A nanobody against the streptococcal lipoprotein BUG3

Our target was BUG3, a lipoprotein from Streptococcus, and the sequence used may represent just one of its domains.

Target sequence: MVTPSTTKEDKEATKQKQITYLKEHEQEIVDFVKSKNSKIASIQVNWSDIRWGEAGNGTPQGGGEIIELYGGFNHIENSGWNVTIEIVNEMPDLKTMMLSNGFGVGGEVFE

Starting nanobody sequence: EVQLVESGGGLVQAGGSLRLSCAASGFTSSPDQWTWYRQAPGKEREWVAAINSGGIATYADSVKGRFTISRDNSKNTVYLQMNSLKPEDTAVYYCNVMYIISRYYSVHYWGQGTQVTVSS

Predicted complex (target, then binder):
């Protein structure tokens, strides 16, 4: 019988590797998000608000697991953006990064 | 099981219009967000428009003023009205829905896509 405790510890270690990788590539993420709206001068990534997810019926590209990142912009309180990044071979594939929604402040559309 | 059925694609002349639909079935509640993406051959998948459960719609710069996303909660259906179509709008259009499972976990579902071809 395989011990269940190693499965939980393995998943947490993998998530930490994924977070570390994303932090190391923060500038690429920032540049991508800024490119989507000319009024955005700065991006703040919220590293405390990371969401893991999956495609329940797969994706058009064949991927199944994703990471969602959230943050603000222009140092505006309650500003928001988010991106979705597919996980390939247990690591985020930044070439798959997509804006998931537009930009907002306090529930109102920014721009 | 959850199913997304896209429809409304086809061949249209530049300057024309198409209305895409995406119907979600197989669950008891409406999605938290609907998103349209598109992908042309040899290019990366591109976000086009999104609408959330509160009815707030957002658009990519390349389609603002030409495309309108809307939803019908009673039919669990989202629409993309595409006006003033251009050859560069040619792509397979994909519908994505998101369901929030918890604060830190979500599930997305994808349609199989519907082809839009805009001839010059």
């Amino acid at each position: 019988m395989v011990t269940p405790s190693t499965t939980k510890e393995d998943k947490e270690a993998t998530k930490q590797k994924q977070i570390t990788y994303l932090k190391e590539h923060e500038q690429e993420i920032v540049d991508f998000v800024k490119s989507k709206n000319s009024k955005i001068a700065s991006i703040q990534v919220n590293w405390s608000d990371i969401r893991w997810g999956e495609a329940g019926n797969g994706t058009p590209q064949g991927g199944g697991e994703i990471i969602e990142l959230y943050g603000g912009f222009n140092h505006i309180e309650n500003s928001g953006w988010n991106v979705t990044i597919e996980i390939v071979n247990e690591m985020p594939d930044l070439k798959t990064m997509m804006l998931s929604n537009g930009f907002g402040v306090g529930g109102e559309v920014f721009e | 099981e959850v199913q997304l059925v896209e429809s409304g694609g086809g061949l249209v002349q530049a300057g024309g219009s198409l209305r895409l639909s995406c119907a979600a079935s197989g669950f008891t509640s409406s999605p938290d967000q609907w998103t349209w993406y598109r992908q042309a051959p040899g290019k990366e998948r591109e976000w086009v428009a999104a609408i959330n459960s509160g009815g707030i719609a957002t658009y990519a710069d390349s389609v603002k003023g030409r495309f309108t996303i809307s939803r019908d909660n009673s039919k669990n259906t989202v629409y993309l009205q595409m006006n003033s179509l251009k050859p560069e709008d040619t792509a397979v259009y994909y519908c994505n829905v998101m369901y929030i499972i918890s604060r830190y976990y979500s599930v997305h579902y994808w349609g199989q896509g519907t082809q839009v071809t805009v001839s010059s």

The site centred on a target strand running from R51 to A55, with the strand residues I66, E68 and Y70 close by. It continued into a loop from G56 to Q61 and a second loop from M98 to G102. The starting nanobody laid its CDR3 along the first strand, backbone to backbone, while its framework, CDR1 and CDR2 met the loops. I number each chain sequentially, without an antibody numbering scheme.

Every structure and binding outcome I describe was computed, and none was measured. A script chose the substitutions, all in the nanobody, and each mutant was built from and compared with the best design so far, which I call the reference.

1. Against the reference, H108M was predicted to bind worse. This CDR3 histidine had paired its backbone with target E54 and G56, rested on I66 and hydrogen-bonded to E68. The mutant could not be placed reliably. Methionine offers neither a flat group nor a polar one, which may have made it a poor fit.

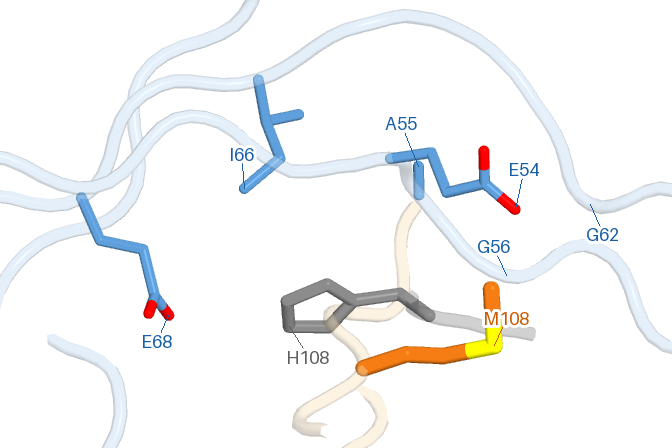
H108M is shown beside target E54, G56, I66 and E68, with the old side chain gray, the new one orange and target residues blue. Here and below, any dashes link polar atoms that lie close in one sampled model; a bond that most other predictions lack is treated as absent in the text.

2. Predicted binding worsened with S102I. The serine, in CDR3, had only grazed target R51, and the isoleucine mutant had no dependable binding geometry. So faint a contact does not explain the loss.

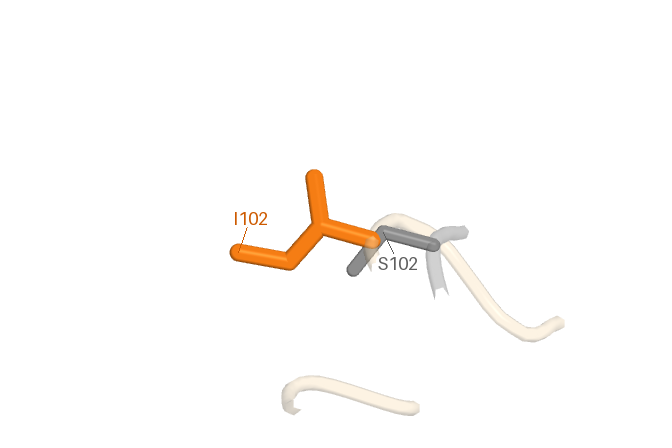
S102I is shown with no target residue near enough to draw.

3. With S102G, recognition of the target was expected to deteriorate, and the complex was again uncertain. Since both adding bulk and removing the side chain cost something, I suspect that serine helped shape the loop.

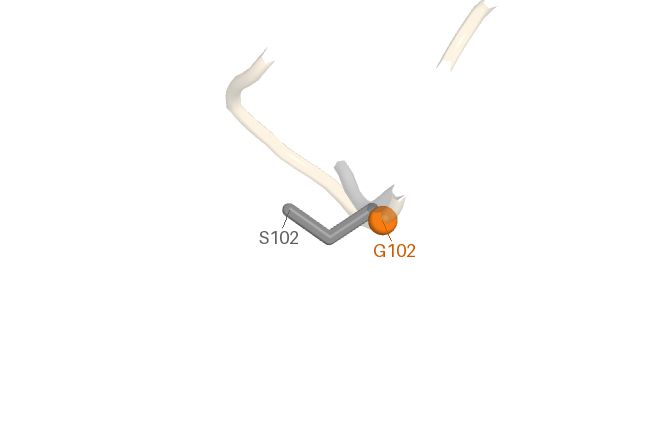
S102G is shown without target residues, none being close enough.

4. What Y109N did to modelled binding was reduce it. This CDR3 tyrosine had lain against target G56 and N57, and its replacement left no convincing complex. A glycine exposes backbone that a flat ring can cover, and asparagine was probably too small for that.

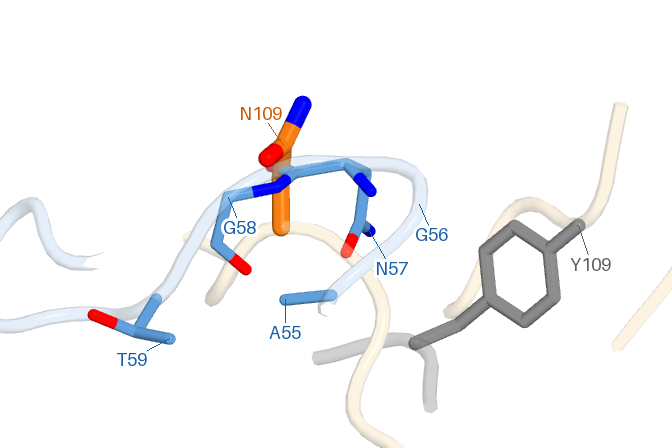
Y109N, laid onto the earlier design's pose, is shown near target G56, N57 and G58.

5. The mutant combining A50L and Y109I was predicted to bind worse than the reference. A50, in CDR2, had sat against target N101, and Y109 against target G56 and N57. With no reliable placement, I could not separate crowding by leucine from the loss of the ring.

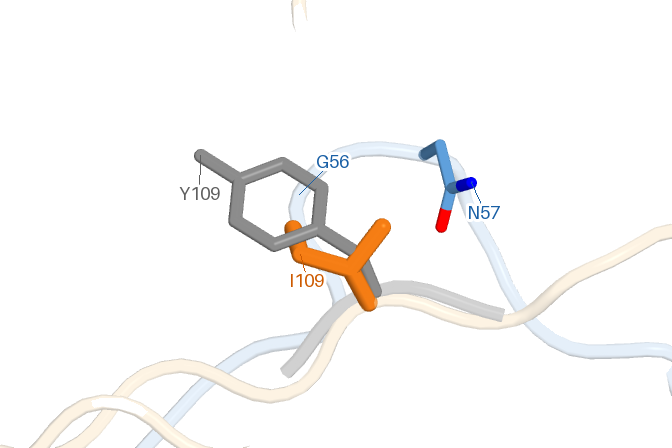
Y109I, overlaid on the earlier design's pose, is shown with target G56 and N57.

6. With Y104F and S106D together, computed binding worsened. In CDR3, Y104 had paired its backbone with target W52, while S106 had paired with W52 and E54 and hydrogen-bonded to E68. The mutant's position was uncertain. Aspartate could have repelled target E68, although neither substitution was tested alone.

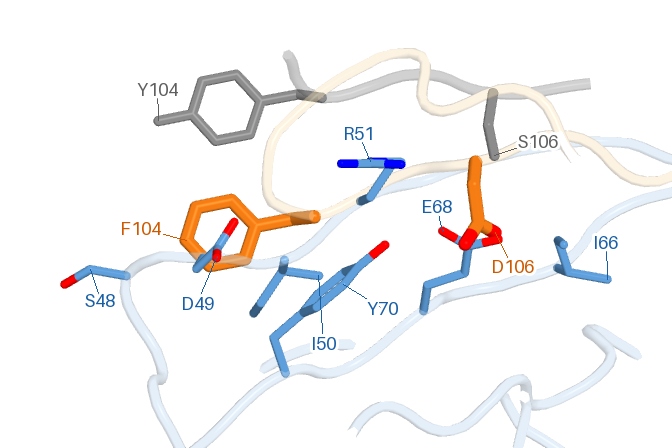
S106D and Y104F, laid onto the earlier design's pose, are shown near target I50, R51, E68 and Y70.

7. Once Y105H was made, predicted recognition deteriorated. This CDR3 tyrosine had stretched across target W52, G53 and E54 and hydrogen-bonded to the glutamate. Histidine gave no trustworthy complex, perhaps because its smaller ring could not span that stretch.

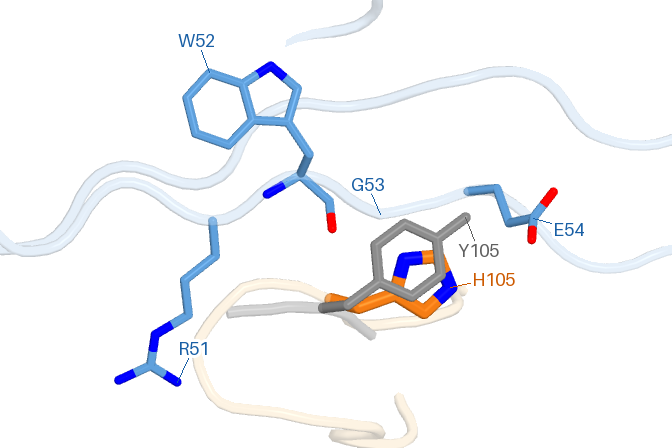
Y105H is shown beside target W52, G53 and E54.

8. The effect of Y104S was to reduce expected binding, and the model did not settle on a complex. Tyrosine had bonded to target W52 through its backbone, which serine could also do, so the contacts leave this result unexplained.

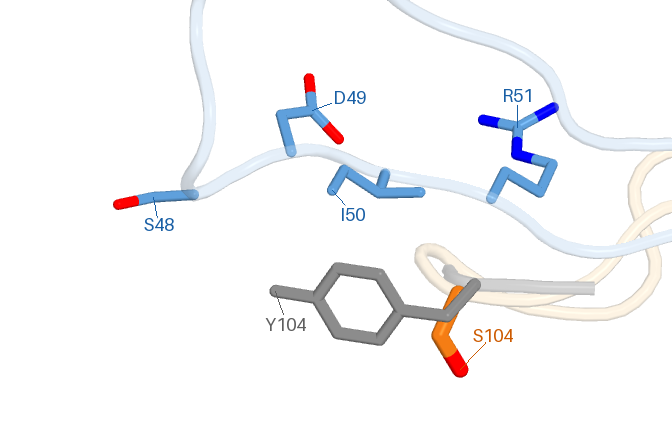
Y104S, superimposed on the earlier design's pose, is shown near target D49, I50 and R51.

9. Relative to the reference, A57P with S106Y bound worse in the prediction. A57, in CDR2, had just brushed target V109, whereas S106 lay within the strand pairing, beside target E68. No reliable complex emerged. Tyrosine may have been too bulky there, or proline may have distorted CDR2.

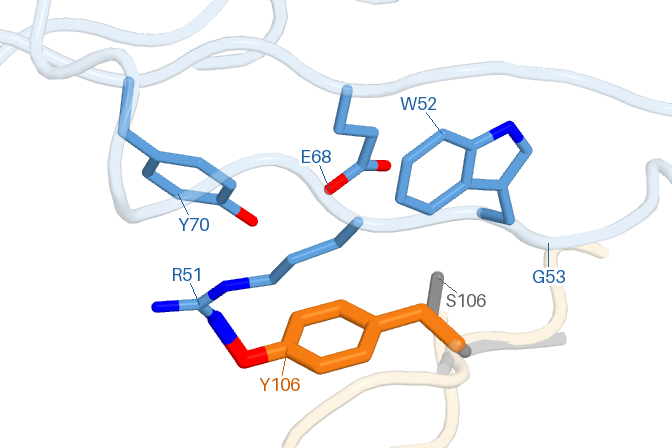
S106Y is shown among target R51, W52, G53, E68 and Y70.

10. Predicted binding improved with M98K and I100D. These hydrophobic CDR3 residues had scarcely reached target E68 and R51, respectively. Now nanobody K98 formed a salt bridge with E68, and D100 formed one with R51. Elsewhere, nanobody W47 gained packing on target S100, and nanobody Q33 lost its packing on target N101. Matching the charges plausibly outweighed the lysine's closeness to the positive R51, though I cannot divide the credit. Both substitutions entered the reference.

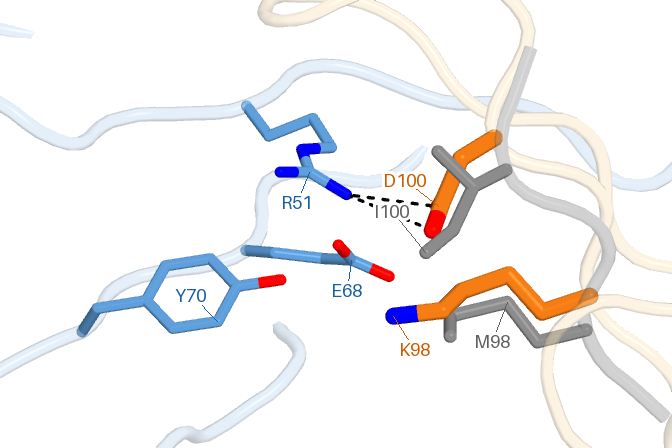
M98K and I100D are shown with target R51, E68 and Y70.

11. With T58V and Y109R, recognition was expected to deteriorate sharply. T58, in CDR2, had hydrogen-bonded to target N101 and the G102 backbone, and rested on G102 and V109. Valine has a similar shape but no hydroxyl, while arginine replaced the ring over target G56 and N57. The mutant could not be positioned with confidence, and either change could have contributed.

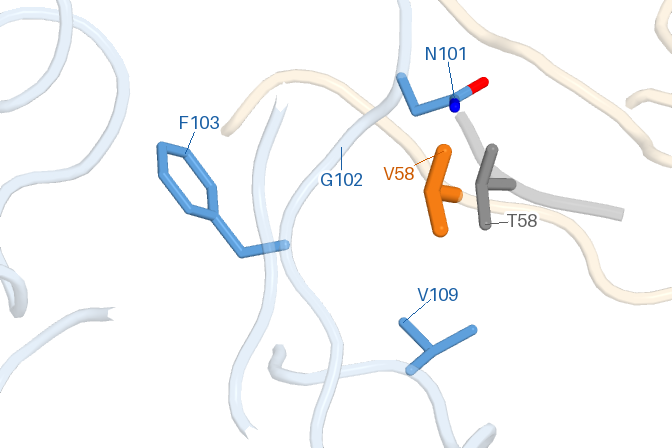
T58V is shown beside target N101, G102 and V109.

12. What H108R did to predicted binding was essentially nothing. Arginine kept the backbone pairing and the packing on target I66, and replaced the hydrogen bond to E68 with a salt bridge. But nanobody K98 lost its own bridge to E68, so one partner seems merely to have displaced another. The reference kept histidine.

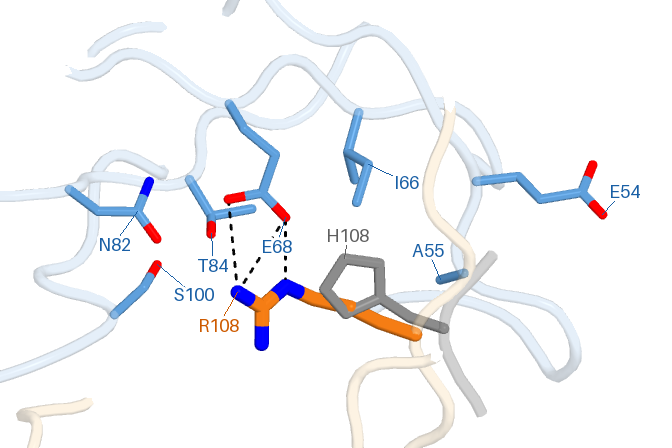
H108R is shown near target E54, I66, E68 and T84.

13. Compared with the reference, Y104D was predicted to bind better. The backbone bond to target W52 remained and nothing new appeared, so the contacts do not explain the gain. A negative charge may suit the neighbourhood of target R51, which would be something serine had not offered in the earlier design. D104 was carried forward.

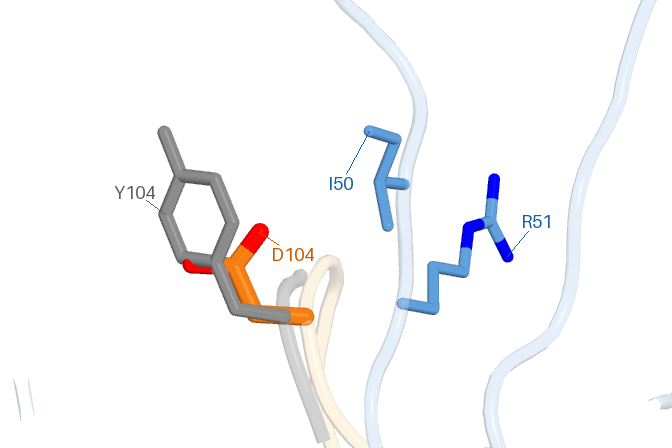
Y104D is shown with target I50 and R51.

14. Modelled binding worsened with A50H. In this reference, alanine had only skimmed target S100 and N101. Histidine pressed against N101, and nanobody R45 gained contact with target P60, but nanobody Q33 lost its hydrogen bonds to S100 and N101. The larger side chain probably disrupted a more useful polar arrangement.

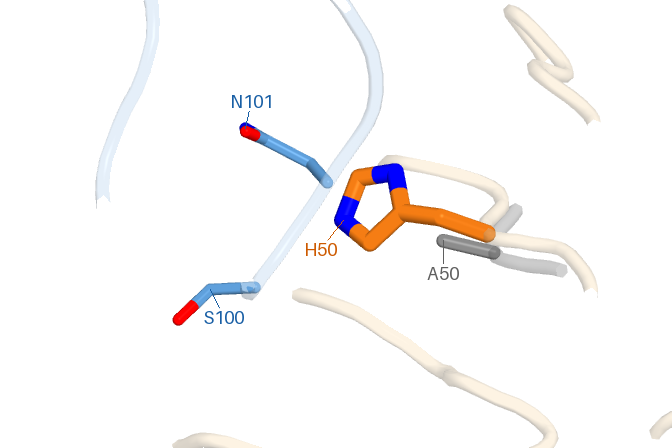
A50H is shown beside target S100 and N101.

15. When V107A was made, predicted recognition deteriorated greatly. This CDR3 valine had packed against target E54, which alanine hardly reached. New contacts of nanobody R45 with target P60 and nanobody W110 with target G58 did not compensate. Valine favors an extended backbone, so it may also have steadied the strand pairing.

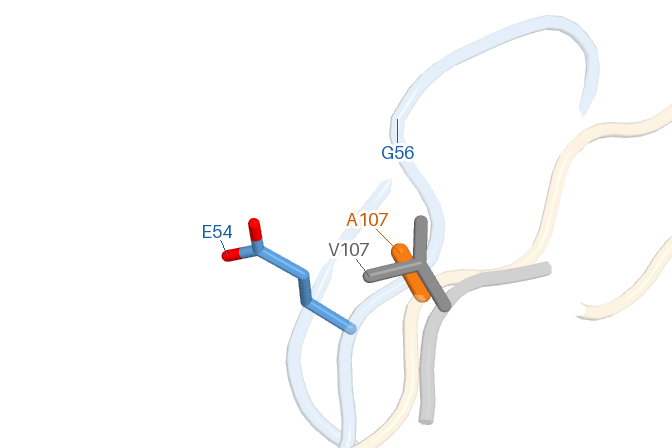
V107A is shown with target E54 and G56.

16. Y109R, this time alone, reduced computed binding. Arginine stayed on target G56 and formed a salt bridge with E54, and nanobody H108 picked up contact with target A55. However, the packing on target N57 disappeared, as did the hydrogen bond from nanobody Y105 to E54. The new charge pair apparently did not repay those losses.

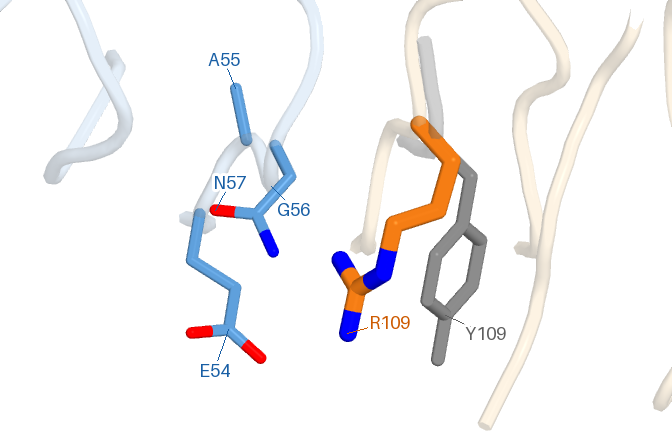
Y109R is shown near target E54, G56 and N57.

17. Against the reference, H108W was predicted to bind far better. Tryptophan kept the backbone pairing with target E54 and G56 and gave up the hydrogen bond to E68, but it packed across G53, I66, E68 and T84. Nanobody S102 and S106 also gained hydrogen bonds to target R51. I infer that this patch rewarded a broad, rigid ring, which neither methionine nor arginine could supply. W108 joined the reference.

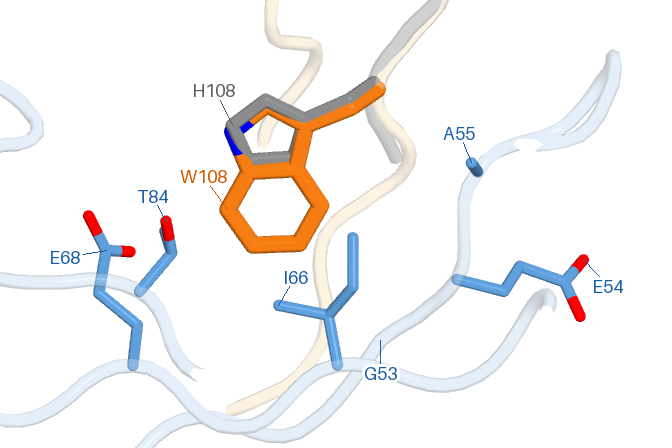
H108W is shown against target G53, I66, E68 and T84.

18. With R103A and Y109Q, expected binding worsened. In CDR3, alanine preserved the backbone bond to target R51, and glutamine still lay on target G56 and N57. Nanobody W47 also gained packing on target S100. These contacts do not account for the decline, and I cannot assign it to either substitution, although every mutant lacking Y109 had fared worse.

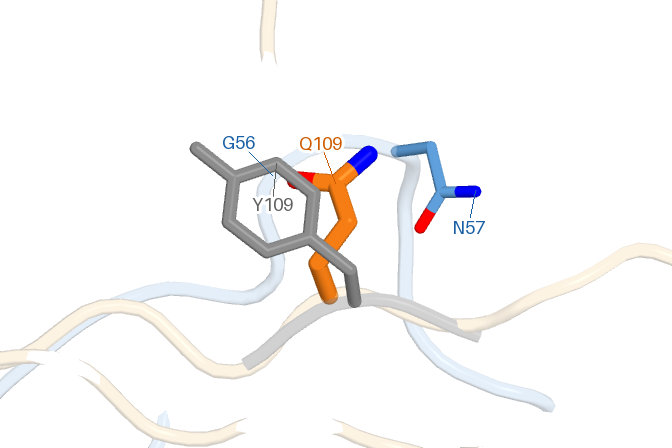
Y109Q is shown beside target G56 and N57.

The best design overall was mutant 17, carrying M98K, I100D, Y104D and H108W. It was predicted to bind far better than the starting nanobody, with a confidently modelled interface.

Final nanobody sequence: EVQLVESGGGLVQAGGSLRLSCAASGFTSSPDQWTWYRQAPGKEREWVAAINSGGIATYADSVKGRFTISRDNSKNTVYLQMNSLKPEDTAVYYCNVKYDISRDYSVWYWGQGTQVTVSS

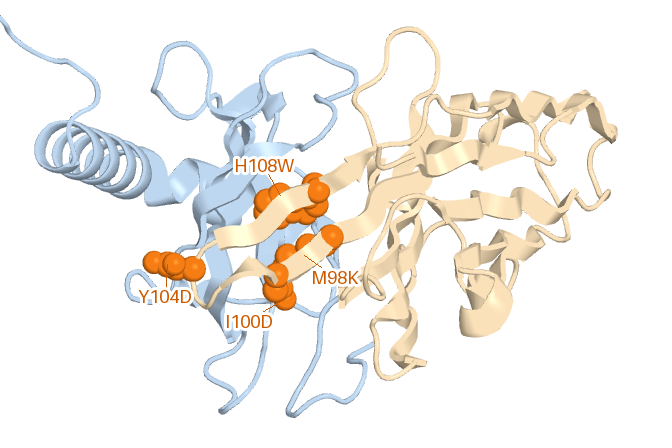
The whole final complex is shown with the target pale blue, the nanobody pale orange and the side chains that differ from the start as orange spheres.

So what did this target want? The predictions favored a CDR3 paired backbone to backbone with target W52, E54 and G56. Along it, they favored tyrosine at nanobody position 105, valine at 107, tyrosine at 109 and, most strikingly, tryptophan at 108 over target G53, I66, E68 and T84. Serine remained the choice at 102 and, on less direct evidence, at 106. Charge was favored as K98 and D100 together, facing target E68 and R51, and as aspartate at 104.

Outside CDR3, nanobody Q33 and T58 supplied hydrogen bonds around target N101, where a small residue at nanobody position 50 was preferred. The framework residues Y37, R45, W47 and W110 covered the target loops, though they were never varied.

The predictions argued against shrinking nanobody positions 105 or 107, replacing the ring at 109, or crowding position 50. They also gave no reward for a new salt bridge to target E54 or E68 when it came at the expense of an existing partner.